A nanobody against a helical face of a DUF5082 protein

A lysine stands amid the helical surface examined here, with acidic side chains and hydrophobic patches around it. The surface belongs to a DUF5082 domain-containing protein from Shouchella clausii, and the binder is a nanobody. All structures are modelled, so every effect on binding is a prediction rather than a measurement.

Target sequence: MYFWYKMVKIIAISSIHTKKTQKELKGMLQSVIQTKIRRTERQIVRLMDRLAEEKAHHIQIKESGGKVTEHGGWDIGYIEGRLFVLQDQLDDLKEIARLSET

Starting nanobody: QVQLQESGGGLVQAGGSLRLSCAAAGRTSSIYMMGWFRQAPGKEREFVGTMALISGRAYYADSVKGRFIISRDNAKNTVYLQMNSLKPEDTAVYYCAADKLNFGGSADYDYWGQGTQVTVSS

Computed backbone of the complex, before any changes:
């Protein structure tokens, strides 16, 4: 009787500890995911500002009678490509975040 | 796709002010930039200004800096052009334009409105 009581207590204490550890790990994962989301969003904002500046500059050269060089077109395409990759990354992170809440 | 509709054009005396609106409808979630262009009779289309819709930062042609202000209302999917200290040289058809990301490497915008006439009398 005494041995059984001790064994039941040990199992109950172990079960409680395991649930707390899983909750802590889930919370840490969610925090890391949210940090990555915020970082990716900030990178997108900076590149969008850069893209707007490059497009404005490109158009201003054309209007002043200058020629838009191939390097000017490459800079716009480079920034657009980086934005595409970052948007795809952000979508993936948001899906991971959504799944981690279930 | 995306449809753009300008409004707010009209006749105004030199030194006056006017506010243009551009409402976006359709699949607007992919639009990251909206801007303003103008075309006077017998001239090529001229850049006026643009806004990066994520950050809200605006960029202007030198000819309008300090006089024109771009703003937005995200709840209405609408971008505005506040035109102050208007001059006869500002007389033109004003076009709203919107862009979505592509790999073309072009400064061109994907979507255009039909335009609104602004006439500044001396």

Positions are numbered sequentially along each chain, without an antibody numbering scheme. Changes are always in the binder. Each variant is built on, and compared with, the best design so far, called the reference.

The first variant changes L to V at position 101 and D to E at 108, both in CDR3. The starting nanobody has no reliable placement on the target, so neither residue has assignable contacts. As a result of these changes, predicted affinity is neither gained nor lost. The placement remains uncertain, and the reference stays.

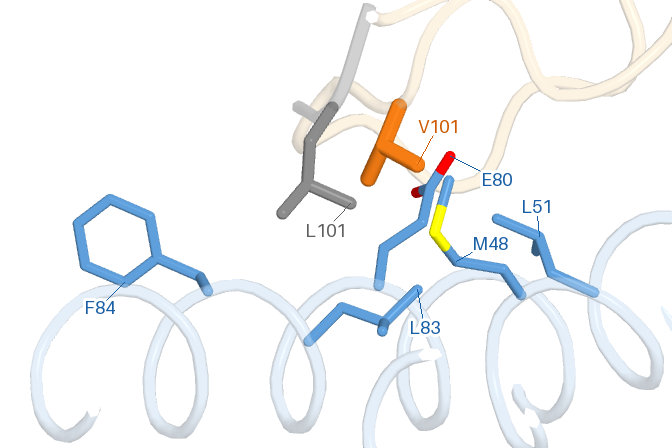
L to V at 101 near target M48, L51 and L83, with the old side chain gray, the new one orange and target residues blue. Dashes in these pictures mark polar contacts in a single prediction; a bond that most other predictions lack is treated as absent in the text.

The next variant changes T to K at 50 in CDR2, with G to D at 104 and D to T at 108, again without known contacts. Versus the reference, it is predicted to be the weaker binder. It too lacks a dependable pose, leaving the decline unexplained.

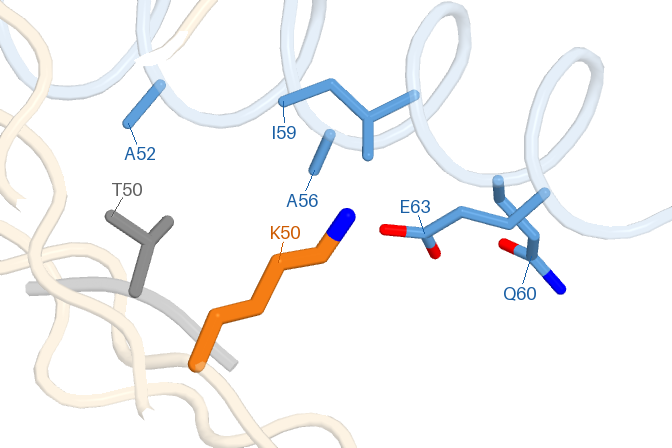
T to K at 50 near target A56, I59 and Q60.

Still on the starting sequence, Y changes to Q at 59 in CDR2, F to M at 103 and D to A at 110. This variant is predicted to bind far more tightly, and it becomes the reference. A credible complex now appears: Q59 rests against target E53 and A56, M103 lies on target E80 and G81, and A110 makes no lasting contact. Replacing two rings with flexible chains may ease the fit, and removing a negative charge may suit an acidic surface, but the contributions cannot be separated.

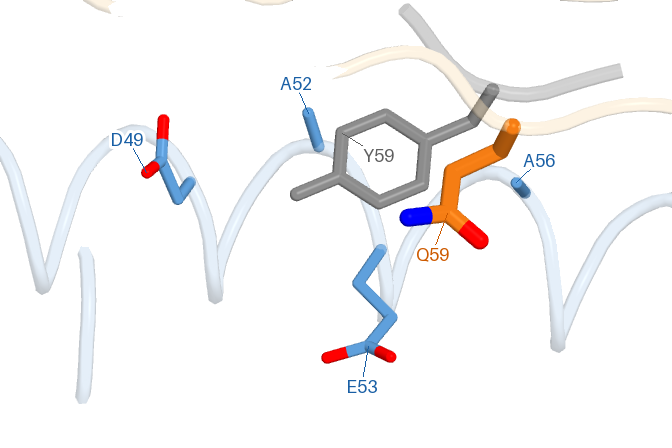
Y to Q at 59 near target E53 and A56.

Next come Q to K at 59, N to Y at 102 and S to F at 106. Besides the contacts of Q59, N102 grazes target E80, and the S106 backbone hydrogen-bonds to target K55. Much affinity is predicted to be lost, and the changes are discarded. The pose becomes unreliable, perhaps because two new rings disturb CDR3.

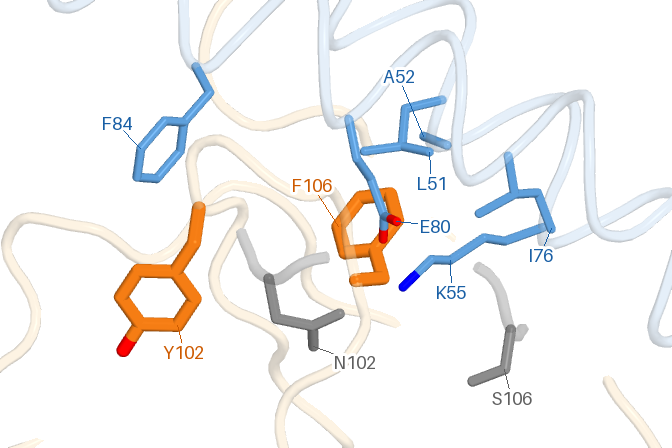
S to F at 106 and N to Y at 102, overlaid on the reference pose near target K55, I76 and E80.

Another variant changes A to S at 52, G to P at 104 and G to Q at 105. Binder A52 sits against target D49, and both glycines hydrogen-bond to target E80 through their backbones. The variant is expected to be much the weaker binder and has no settled placement. Proline lacks an amide hydrogen to donate, and losing both glycines may restrict the loop's approach to the carboxylate.

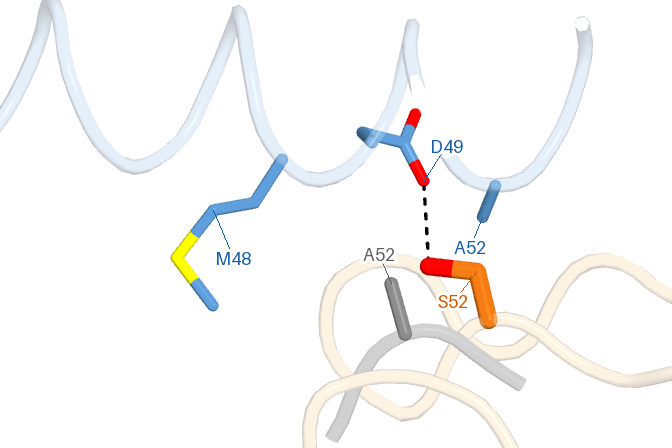
A to S at binder position 52 near target M48, D49 and A52.

The following changes are S to G at 55, L to I at 101 and S to D at 106. S55 hydrogen-bonds to target D49, L101 contacts target L83, and S106 bonds to target K55. This variant is predicted to bind less tightly than the reference. I101 keeps L83 and adds target E80, but G55 only brushes target V45 and D49, and D106 only skims target K55 and I76. Binder Y32 and M33 gain contact with K55, while binder D108 loses its bond there and I54 leaves V45. The forfeited hydrogen bonds plausibly outweigh the gains.

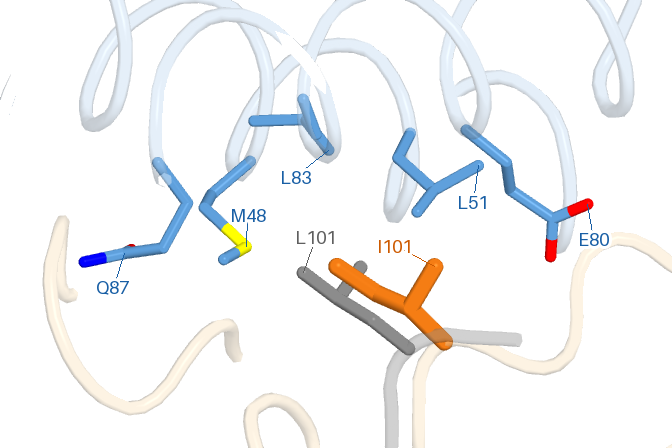
L to I at 101 near target E80 and L83.

The next set is M to L at 33 in CDR1, G to A at 104 and Y to I at 109. These residues meet target A52, E80 and I59, respectively. Predicted affinity falls sharply, and the model no longer places the binder reliably. Loss of the ring against I59 or altered loop geometry could be responsible.

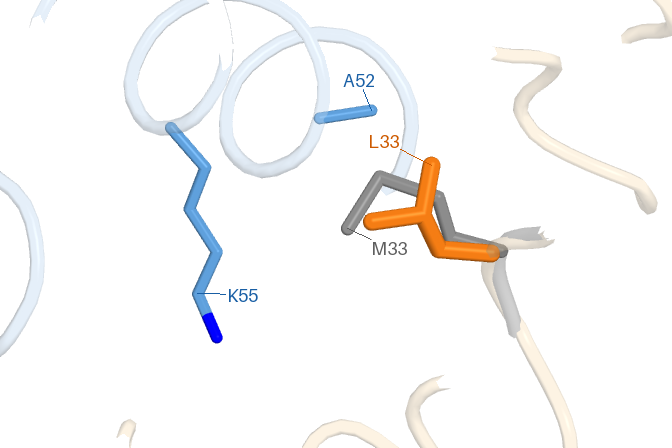
M to L at 33, overlaid on the reference pose near target A52 and K55.

Two changes follow, Y to W at 32 and G to S at 104. Y32 lies on target M48 and L51, and G104 bonds to target E80 through its backbone. This variant is predicted to be the stronger binder and becomes the reference. W32 extends the contact to target A52 and K55, while S104 keeps the backbone bond and adds a side-chain bond to E80. The broader indole and the small hydroxyl donor both appear well matched, although binder D108 loses its backbone bond to K55.

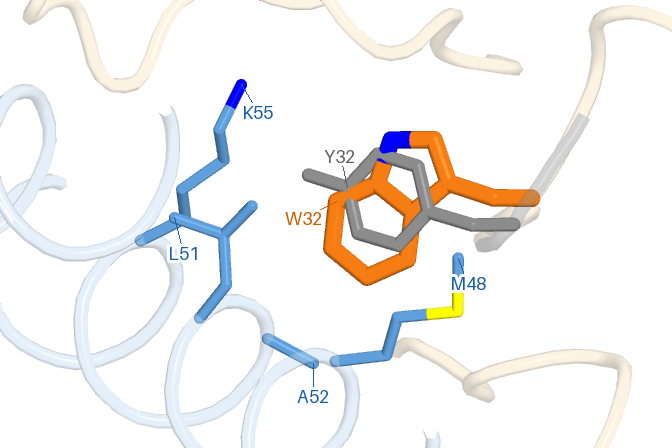
Y to W at 32 near target M48, L51, A52 and K55.

Next, R changes to K at 57, Q to A at 59 and A to D at 107. R57 contacts target D49, Q59 target E53 and A56, and A107 target K55 and I59. The variant is expected to bind about as tightly as the reference, which is retained. K57 forms a salt bridge with E53, D107 forms one with target K62 and reaches target H58, and binder D108 regains its bond. A59 keeps only slight contact with A56, so lost packing may offset the new charge pairs.

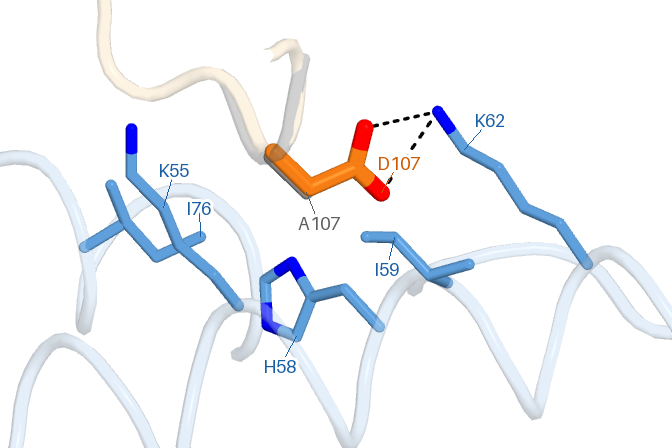
A to D at 107 near target K55, H58, I59 and K62.

The next variant changes M to I at 33, I to V at 54 and A to T at 58. M33 now touches target A52 and K55, I54 touches target M48, and A58 has no persistent partner. As a result of these changes, affinity is predicted to be gained, and all three are carried forward. I33 retains only A52, V54 lightly meets target V45 and M48, and T58 stays clear. Binder D108 recovers its bond to K55, but the contacts otherwise do little to explain the gain.

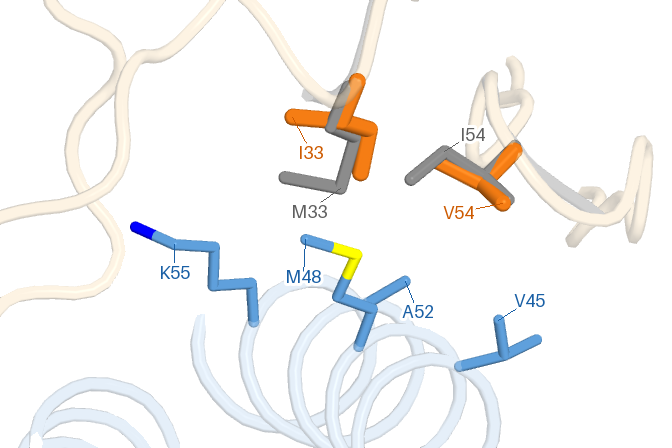
M to I at 33 and I to V at 54 near target V45, M48, A52 and K55.

Two reversions come next, W to Y at 32 and S to G at 104, at residues that cover target M48, L51, A52 and K55 and bond twice to target E80. This variant is computed to be the weaker binder. Y32 reaches only M48 and L51, G104 keeps only the backbone bond, and the binder D108 bond disappears. The result supports tryptophan and serine as a pair, without dividing the credit.

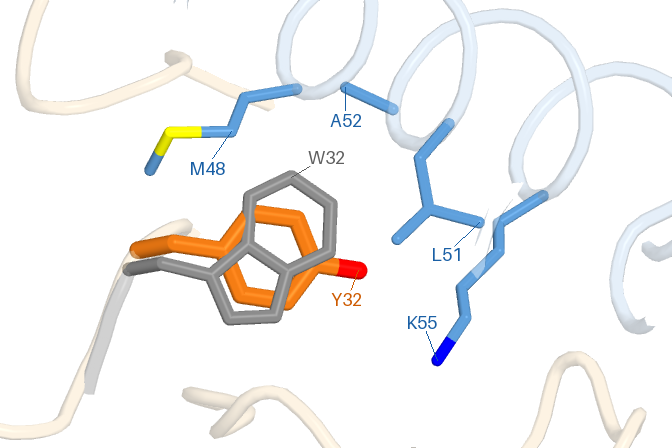
W to Y at 32 near target M48, L51, A52 and K55.

Another pair is S to V at 55 and G to A at 105, whose original residues hydrogen-bond to target D49 and E80, respectively. The variant is predicted to bind far less tightly, and its placement is uncertain. Valine cannot replace the hydroxyl, and even a methyl group may alter the turn at 105.

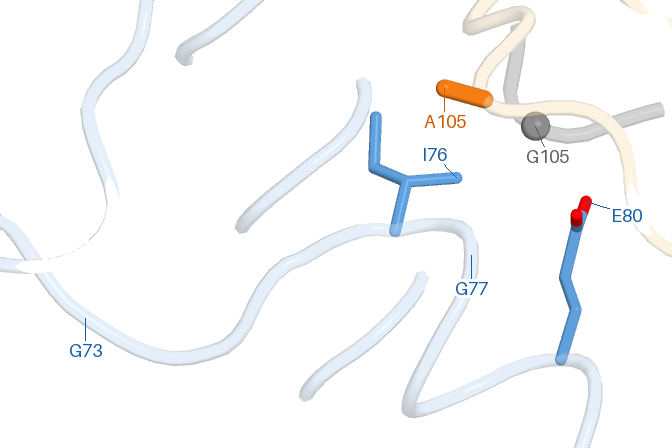
G to A at 105 near target I76, G77 and E80.

The following variant changes W to M at 32, S to N at 104 and A to F at 107, involving the patch around target L51, the bonds to E80 and the packing on K55 and I59. A large loss of affinity is predicted, with no trustworthy pose. Removing the broad ring while enlarging two small CDR3 residues probably spoils the fit.

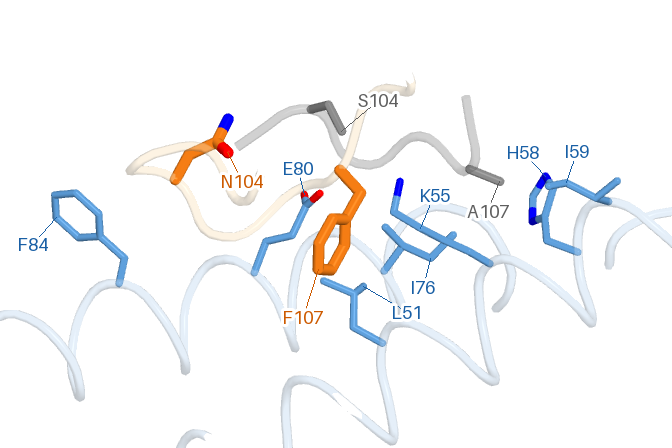
A to F at 107 and S to N at 104, overlaid on the reference pose near target K55, I59 and E80.

Next are R to N at 57, G to I at 105 and S to Y at 106. R57 here contacts target D49 and forms a salt bridge with E53, while the other two backbones bond to target E80 and K55. Versus the reference, this is expected to be the weaker binder. N57 keeps D49 without the bridge, I105 has no stable partner, and Y106 just reaches target E70. Binder S104 loses both bonds to E80 and A107 leaves K55, although framework F47 gains target I59. The bulkier loop seems to be displaced.

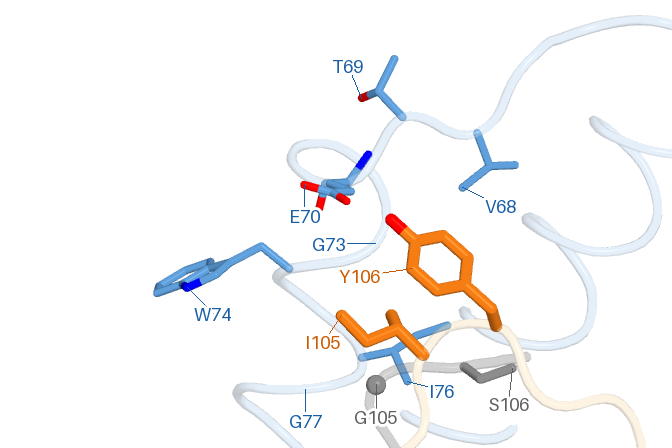
S to Y at 106 and G to I at 105 near target E70, G73, I76 and G77.

Two conservative changes follow, S to N at 55 and Y to F at 109, where the reference bonds to target D49 and rests on target I59. The variant is computed to bind far less tightly. Yet both interactions persist, and binder V54 gains packing on target M48, so the contacts do not account for the loss.

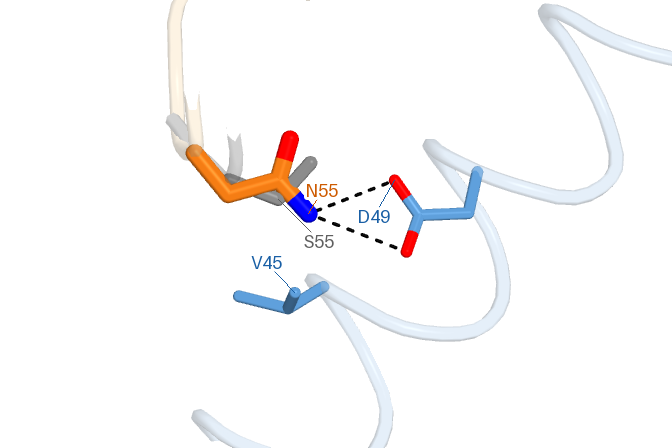
S to N at 55 near target V45 and D49.

A further variant changes M to D at 103, S to I at 104 and Y to N at 109. The first two lie at target E80, with M103 also covering G81, and the third at target I59. Predicted affinity drops steeply, and no pose is well supported. A likely cause is placing a negative charge beside E80 while removing its hydroxyl partner and the ring on I59.

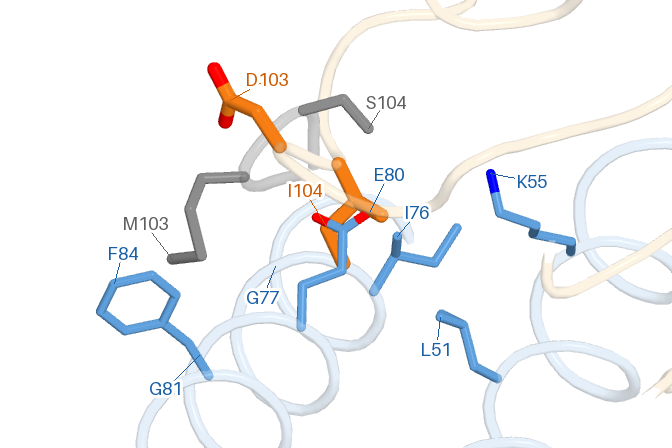
M to D at 103 and S to I at 104, overlaid on the reference pose near target E80, G81 and F84.

The next changes are W to Y at 32, A to Y at 52 and R to P at 57. W32 covers the patch around target L51, binder A52 lightly touches target D49 and A52, and R57 pairs with target E53. This variant is predicted to be a far weaker binder, and its placement is unresolved. Crowding at 52 and a proline in CDR2 may compound the smaller ring at 32.

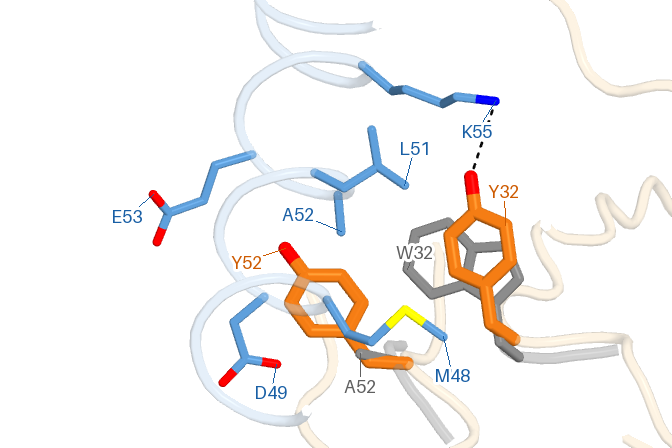
W to Y at 32 and A to Y at binder position 52 near target M48, D49, A52 and K55.

The best design overall is the reference carrying W32, I33, V54, T58, Q59, M103, S104 and A110. It has a confidently modelled interface and is predicted to bind far better than the start.

Final nanobody: QVQLQESGGGLVQAGGSLRLSCAAAGRTSSIWIMGWFRQAPGKEREFVGTMALVSGRTQYADSVKGRFIISRDNAKNTVYLQMNSLKPEDTAVYYCAADKLNMSGSADYAYWGQGTQVTVSS

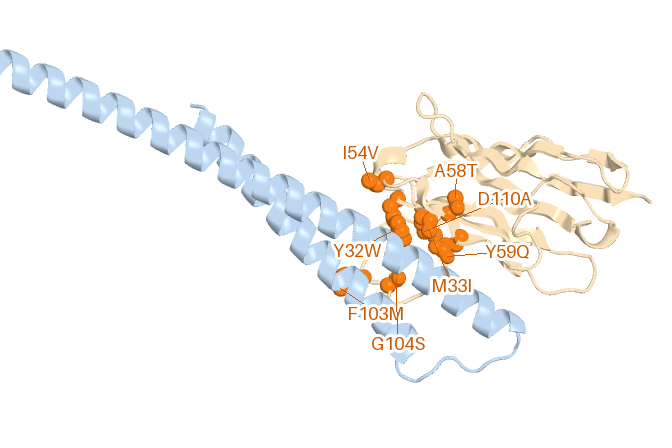
The final complex, with the target pale blue, the binder pale orange and side chains that differ from the start as orange spheres.

The predictions favor a binder that surrounds target K55 with a salt bridge from D99, backbone bonds from positions 106 and 108, and a tryptophan at 32 that also covers target M48 and L51. Target E80 is best served by a compact loop with serine at 104 and glycine at 105, alongside M103 on target G81 and L101 on target L83. Target D49 and E53 suit serine at 55 and a positive side chain at 57, while Y109 and framework F37 cover target I59.

The predictions disfavor combinations that put bulk or proline at 104 to 106, bring acid beside target E80, or replace S55 or Y109. Because every variant carries several changes, these preferences are inferences from groups of changes rather than isolated effects.